Researcher: The surface this nanobody covers is a face of beta strands, with adjoining loops, on the potassium transporter TrkA from Actinomycetes.

The target, possibly a single domain, is: MGKGVRVQELPGIGKRYDFDLGGSSDRISLVVRRDGVRDLYVFTAKSDEPVAVIELTEEQSRKVGAVLAGTFFD

The starting binder, numbered sequentially rather than by an antibody scheme, is: QVQLQESGGGLVQPGGSLRLSCAASGFTSSDQFLSWVRQAPGEGREWVSSINYYTGRGWYADSVKGRFTIARDNVKNTLYLLMDSLKSDDTAVYYCAKLSEESPDGDFDYWGQGTQVTVSS

Computed backbone of the complex, before any changes:
């Protein structure tokens, strides 16, 4: 099921994922680089400029992802 | 409306340097990447370099790493490609280009008119 996520190839870089968050105008865009680093872009409602760009290593991404998915136990 | 205009091409000797410029207008912040793509005579287009507009981080094709530098000047809305240690294989028309928001395959849908770079002794 690919609803709410659009994927674009970025030549020489990796892939960009754009998320449709439903009932919110806020948006998330994620660039997954070929080397495994992720750039997380956060956009507020009705703004085309990101309010934050956060670089995550692959390991940091696994931890954030696990917490978001409810699969992280401390 | 996206508009891209390249300049700065010319004739140089091998080992020489050039700085290409791309005046960019009409794009939005969802246009996170701008790119340089080149085309040598009789060949297909070759991706050269891309820059993330917001972070300034650049990426390069293996054929140009260590010789070319991509940069931006957000005050002037200008993208640069600094080319050093030029070789005859770098002879091409250089285009500033942007990915289409609606192309999942990474196709460039916005192009400038191109600027010729010729490297010959």
């Amino acid at each position: 099921m690919g609803k709410g996520v659009r994927v674009q190839e970025l030549p020489g870089i990796g892939k960009r994922y754009d998320f449709d968050l439903g009932g919110s105008s806020d948006r998330i865009s994620l660039v997954v680089r070929r080397d495994g680093v992720r750039d997380l872009y956060v956009f507020t409602a009705k703004s085309d400029e990101p309010v934050a760009v956060i670089e995550l290593t692959e390991e940091q991404s696994r931890k954030v992802g696990a917490v978001l998915a409810g699969t992280f136990f401390d | 409306q996206v508009q891209l205009q390249e300049s700065g091409g010319g004739l140089v000797q091998p080992g020489g340097s050039l700085r290409l410029s791309c005046a960019a207008s009409g794009f939005t912040s969802s246009d996170q990447f701008l790119s340089w793509v080149r085309q040598a005579p009789g060949e297909g287009r070759e991706w050269v370099s891309s820059i993330n507009y917001y972070t300034g981080r650049g990426w390069y094709a293996d054929s140009v790493k260590g010789r070319f530098t991509i940069a931006r000047d957000n005050v002037k809305n200008t993208l640069y490609l600094l080319m050093d240690s030029l070789k005859s294989d770098d002879t091409a028309v250089y285009y500033c280009a942007k990915l289409s928001e609606e192309s999942p395959d990474g196709d460039f849908d916005y192009w400038g008119q191109g600027t010729q770079v010729t490297v010959s002794s």

Modeller: All structures and effects here come from computation, not experiment.

Researcher: Binder Ser30 in CDR1 makes a backbone hydrogen bond to target Arg16, and Leu99 in CDR3 rests against target Gln8, Leu10 and Pro11. After Ser30Asp+Leu99Thr, does binding go down?

Modeller: Yes, predicted binding goes down, so the start remains the parent, the design each variant is built on and compared with. No reliable pose emerges, and this pair alone cannot separate the two effects.

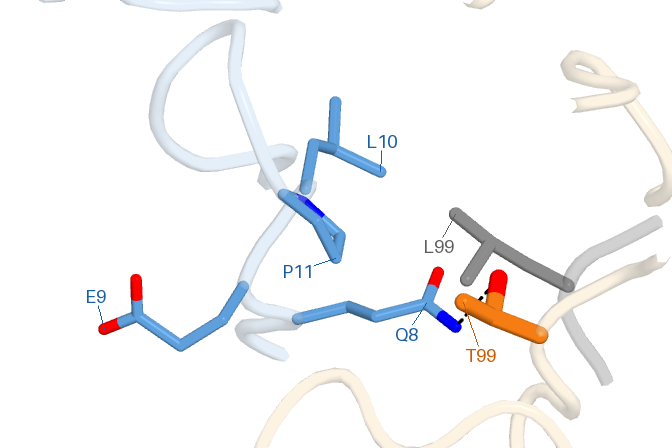
Leu99Thr is shown with the old side chain gray, the new one orange, and target Gln8 to Pro11 blue. The close-ups each come from a single predicted structure, whose polar contacts are dashed; only those that persist from model to model count as bonds in the text.

Researcher: Say we put Leu99Glu alone against that same patch. Gain, loss, or no real change?

Modeller: A large predicted loss, with no dependable pose. Burying a charge beside target Leu10 and Pro11 is probably costly.

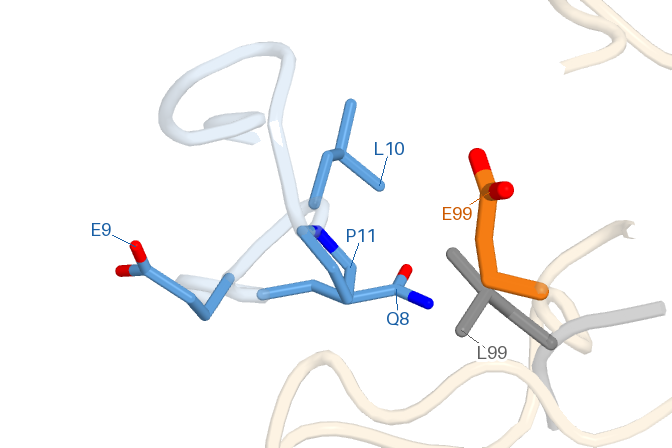
Leu99Glu is shown with target Gln8, Glu9, Leu10 and Pro11.

Researcher: Binder Tyr54 in CDR2 lies against target Pro50. Is Tyr54Phe a poorer binder than the parent?

Modeller: No, it is predicted to be equivalent, and tyrosine stays. Phenylalanine touches target Tyr41 and Pro50, suggesting the ring matters more than the hydroxyl.

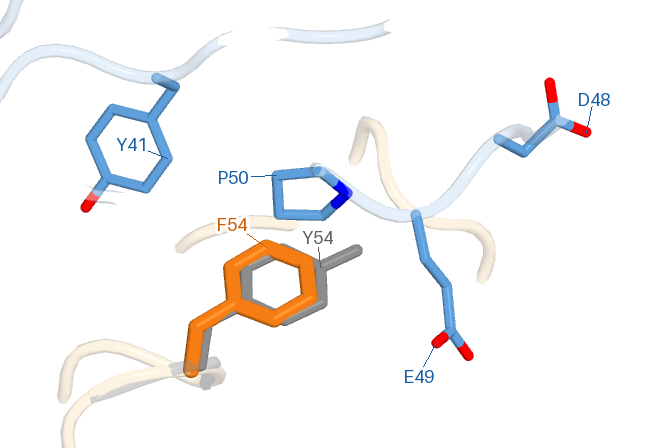
Tyr54Phe appears beside target Tyr41 and Pro50.

Researcher: Binder Arg57 in CDR2 touches the like-charged target Arg33, while Pro104 in CDR3 bonds backbone to backbone with target Glu9. Is Arg57Asp+Pro104Thr stronger or weaker?

Modeller: Neither, it is modelled about on par, and the parent stands. Asp57 only grazes Arg33, Thr104 keeps the backbone bond, and binder Leu99 loses target Pro11. Lost packing may offset any relief of repulsion.

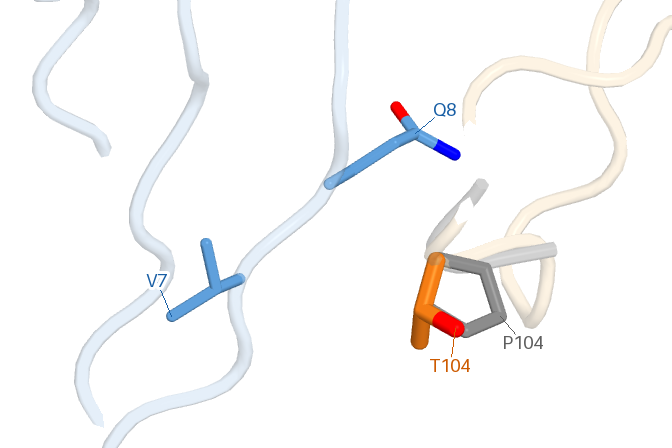
Pro104Thr is drawn with target Val7 and Gln8.

Researcher: Binder Trp59 in CDR2 covers target Ile13. Does binding fall after Trp59Gln?

Modeller: Yes, it is predicted to fall, and the pose is uncertain. A flexible, polar side chain probably covers isoleucine less well than a ring.

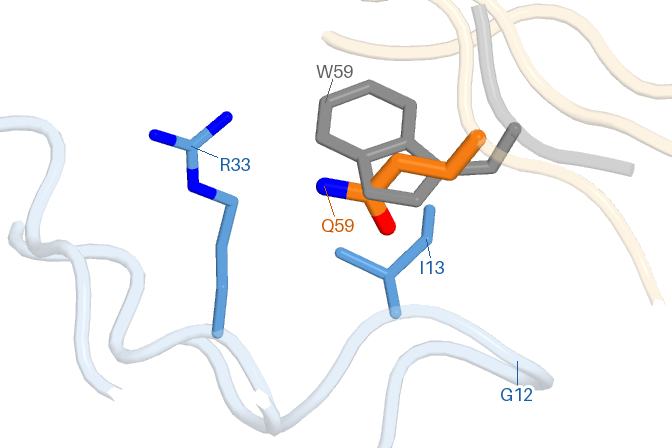
Trp59Gln is shown with target Gly12, Ile13 and Arg33.

Researcher: Say we introduce Trp59Tyr+Ser100Gly, changing that ring and a CDR3 serine whose backbone bonds to target Gln8. Gain, loss, or no real change?

Modeller: A predicted gain, and this becomes the parent. Tyr59 still covers target Ile13 and adds a hydrogen bond to Arg33, while Gly100 keeps the bond to Gln8. The new bond may help, but either substitution could be responsible.

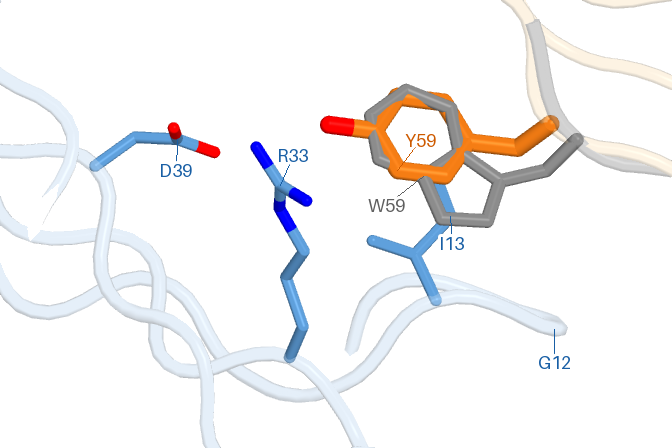
Trp59Tyr appears with target Ile13, Arg33 and Asp39.

Researcher: Binder Gln32 in CDR1 hydrogen-bonds to target Ser29 and touches Tyr41, while binder Phe108 in CDR3 sits on target Pro11. Is Gln32Asp+Phe108Lys a poorer binder?

Modeller: Yes, far poorer by prediction, with no trustworthy pose. Both put charges where neutral side chains pack, so either might do the harm.

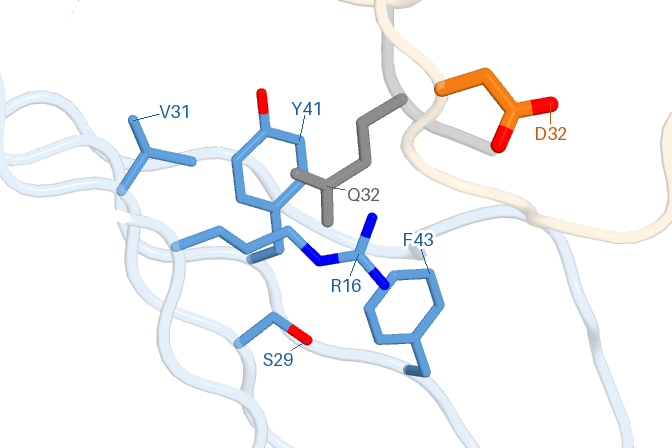
Gln32Asp is drawn with target Arg16, Ser29, Val31, Tyr41 and Phe43.

Researcher: Leu99Pro replaces the leucine lying on target Gln8, Leu10 and Pro11. Stronger or weaker?

Modeller: Weaker, as computed, and the binder cannot be placed with confidence. Proline has less reach and restricts the backbone, which may spoil the fit.

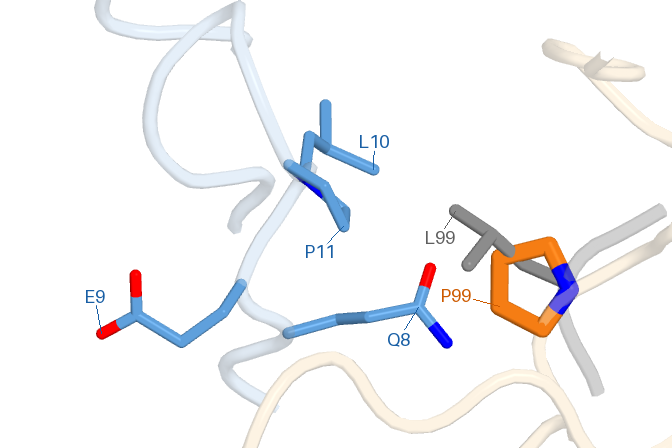
Leu99Pro is shown beside target Gln8 to Pro11.

Researcher: Gln32Trp replaces the glutamine touching target Ser29 and Tyr41. Does binding go down?

Modeller: No, predicted binding goes up instead, making this the parent. Trp32 spreads over target Arg16, Ser29, Val31, Tyr41 and Phe43. That broad packing seems to outweigh the loss of the bond from binder Tyr59 to target Arg33.

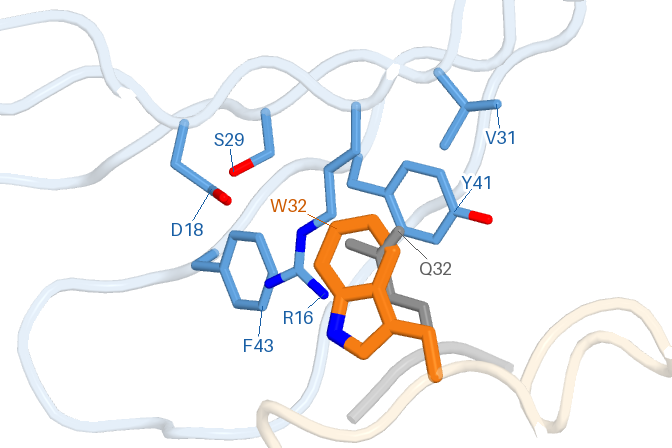
Gln32Trp appears among target Arg16, Ser29, Val31, Tyr41 and Phe43.

Researcher: Say we make Phe108Ile, replacing the ring on target Pro11. Gain, loss, or no real change?

Modeller: A large computed loss. Ile108 holds no consistent contact with the target. Hydrophobicity alone is apparently insufficient, and the proline probably needs the reach and flat face of the ring.

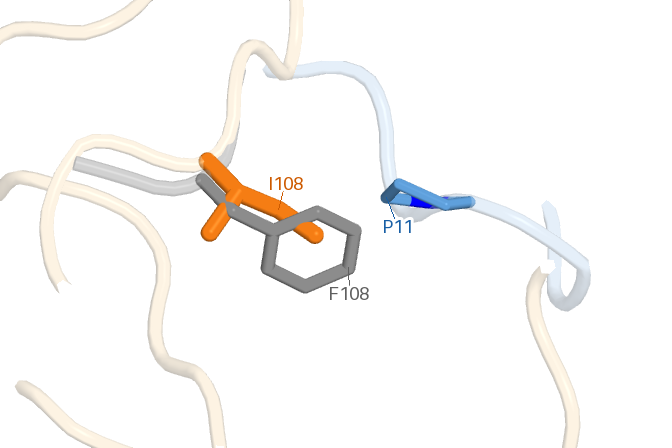
Phe108Ile is shown with target Pro11.

Researcher: Binder Ser50 in CDR2 skims target Pro11 and Ile13, and Tyr54 now contacts target Tyr41, Glu49 and Pro50. Is Ser50Trp+Tyr54Glu a poorer binder?

Modeller: Yes, it is expected to be far poorer, and no pose is convincing. Tryptophan may crowd a small space, or glutamate may lose ring packing and repel target Glu49.

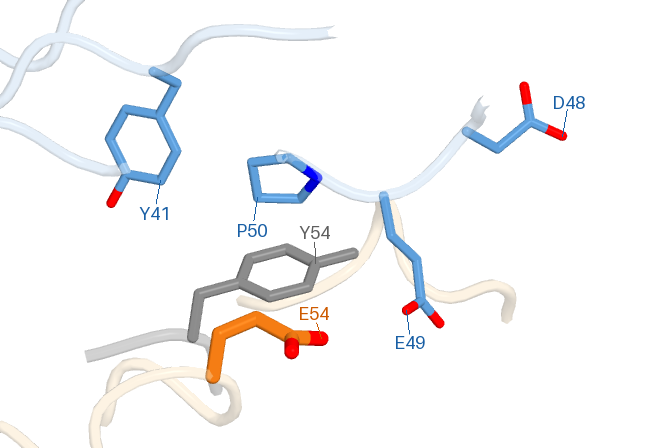
Tyr54Glu, overlaid on the parent's pose, is shown with target Tyr41, Glu49 and Pro50.

Researcher: Binder Asn52 in CDR2 hydrogen-bonds to target Tyr41. Is Asn52Asp stronger or weaker?

Modeller: Stronger in the prediction, so it becomes the parent. Asp52 keeps the bond and also presses against Tyr41, although it lies near the negative target Asp39, and binder Trp32 loses target Val31. A carboxylate may accept the bond better, but these mixed contacts do not fully explain the gain.

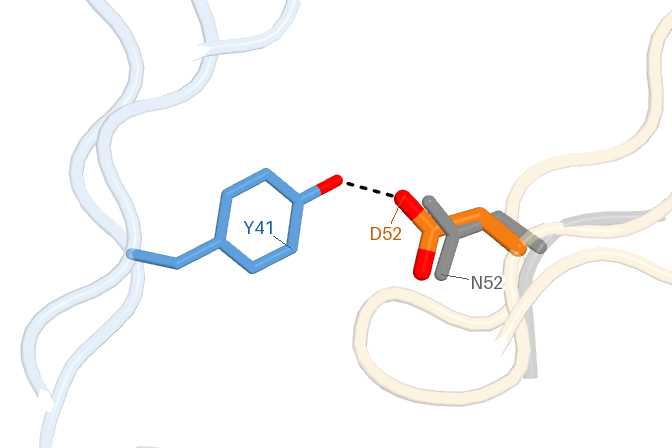
Asn52Asp is drawn beside target Tyr41.

Researcher: Tyr59Trp puts tryptophan back in place of the tyrosine on target Ile13. Does binding drop?

Modeller: Yes, modelled binding drops. Trp59 still touches Ile13, and binder Asp52 is no longer close to target Asp39. Tyrosine itself is thus preferred here, even though the parent lacks its bond to target Arg33. The contacts do not show why.

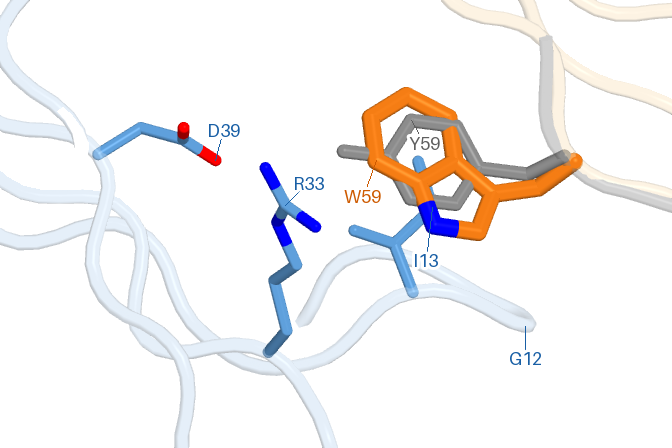
Tyr59Trp appears with target Ile13, Arg33 and Asp39.

Researcher: Say we build Tyr59Ile+Gly100His, changing the ring on target Ile13 and the glycine bonded to target Gln8. Gain, loss, or no real change?

Modeller: A large predicted loss, though both contacts persist. Binder Trp47 gains a bond to the backbone of target Pro11, and Ser50 settles against target Ile13. However, binder Ser29 loses its packing on target Asp48, and Ser30 its bond to target Arg16. The binder may shift at CDR1's expense, through either substitution.

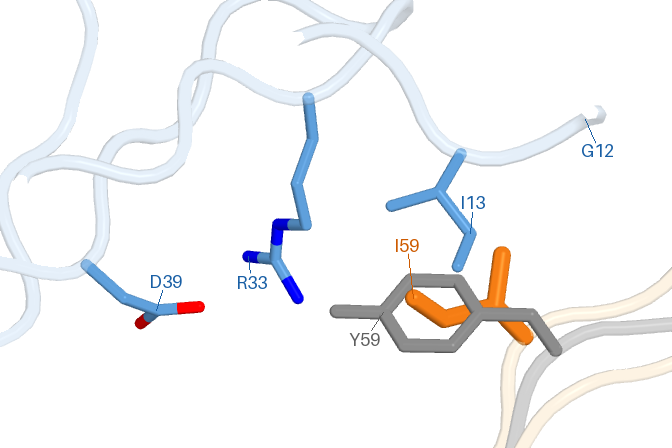
Tyr59Ile is shown with target Gly12, Ile13, Arg33 and Asp39.

Researcher: Binder Asp105 in CDR3 just brushes target Glu9. Is Asp105Arg a poorer binder?

Modeller: No, an equivalent one by prediction, and it is not carried forward. Arg105 also hardly reaches Glu9, probably too little for charge to matter.

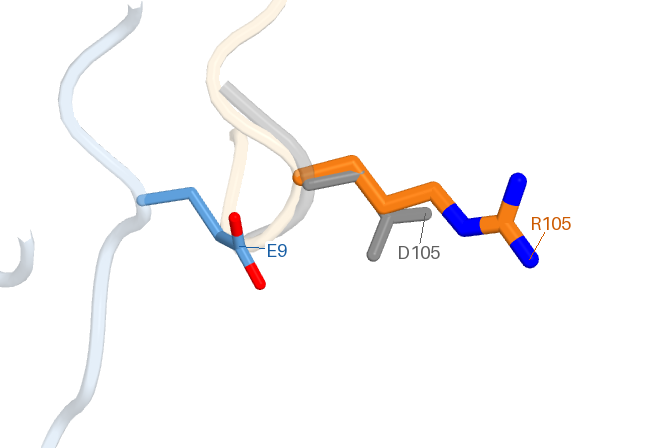
Asp105Arg is drawn with target Glu9.

Researcher: Ser30Asp alone changes the residue whose backbone bonds to target Arg16. Stronger or weaker?

Modeller: Neither, it is computed to be about on par, so serine stays. Asp30 keeps the bond and adds a salt bridge to target Arg27, perhaps only repaying the cost of shedding water. This points to Leu99Thr as the likelier problem in the first variant, though the parent differs.

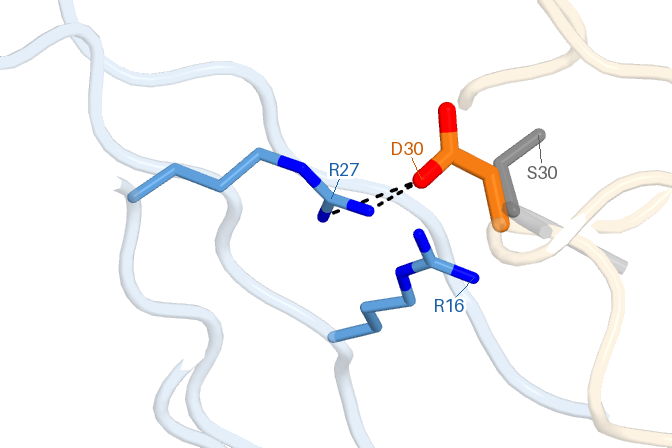
Ser30Asp appears beside target Arg16 and Arg27.

Researcher: Tyr59Trp+Leu99Pro changes the tyrosine on target Ile13 and the leucine on target Gln8, Leu10 and Pro11. Does binding go down?

Modeller: Yes, predicted binding goes far down. Trp59 retains Ile13, while Pro99 bonds through the backbone to Gln8 but packs only against Leu10. Binder Ser103 gives up target Gln8 and takes over Pro104's bond to target Glu9. New links from binder Glu102 to target Arg6 and from Trp47 to target Pro11 do not compensate. Each substitution is unfavorable alone, so their costs probably combine.

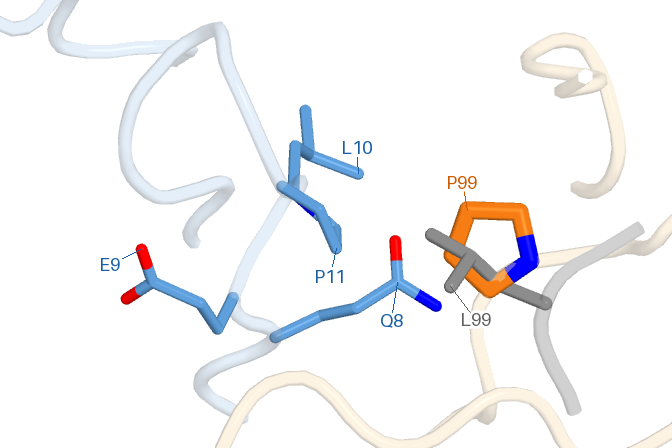
Leu99Pro is drawn with target Gln8, Glu9, Leu10 and Pro11.

Researcher: Which design ranks best overall?

Modeller: The one carrying Gln32Trp+Asn52Asp+Trp59Tyr+Ser100Gly. It is predicted to bind far better than the start, with moderate confidence in its interface.

Its sequence is: QVQLQESGGGLVQPGGSLRLSCAASGFTSSDWFLSWVRQAPGEGREWVSSIDYYTGRGYYADSVKGRFTIARDNVKNTLYLLMDSLKSDDTAVYYCAKLGEESPDGDFDYWGQGTQVTVSS

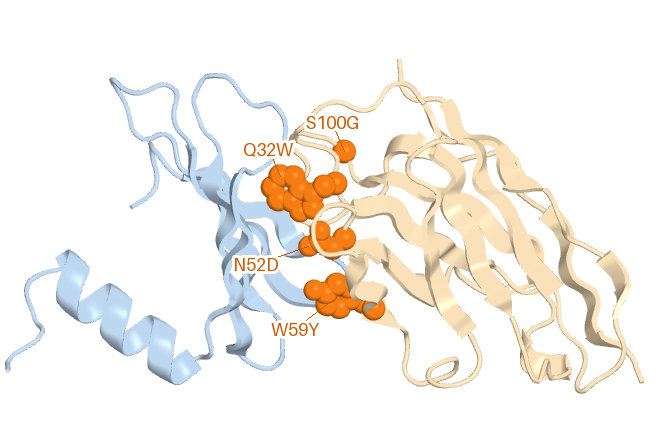
The final complex shows the target pale blue, the binder pale orange, and side chains that differ from the start as orange spheres.

Researcher: What does this target want from a binder?

Modeller: The predictions favor nonpolar cover for the target's Leu10 to Ile13 stretch. That means leucine at binder position 99, phenylalanine at 108 and tyrosine at 59, alongside Phe33 and framework Trp47, which are not varied. Around target Tyr41, they favor a broad tryptophan at binder position 32, a hydrogen-bonding aspartate at 52 and probably an aromatic ring at 54. Binder positions 30, 100, 103 and 104 supply backbone hydrogen bonds.

They disfavor charge or shorter side chains at 99, removing the ring at 59 or 108 and, less certainly, bulk at 50 or charge at 32 and 54. Matching the target's charges from binder positions 30, 57 or 105 brings no clear predicted benefit, so close packing deserves attention first.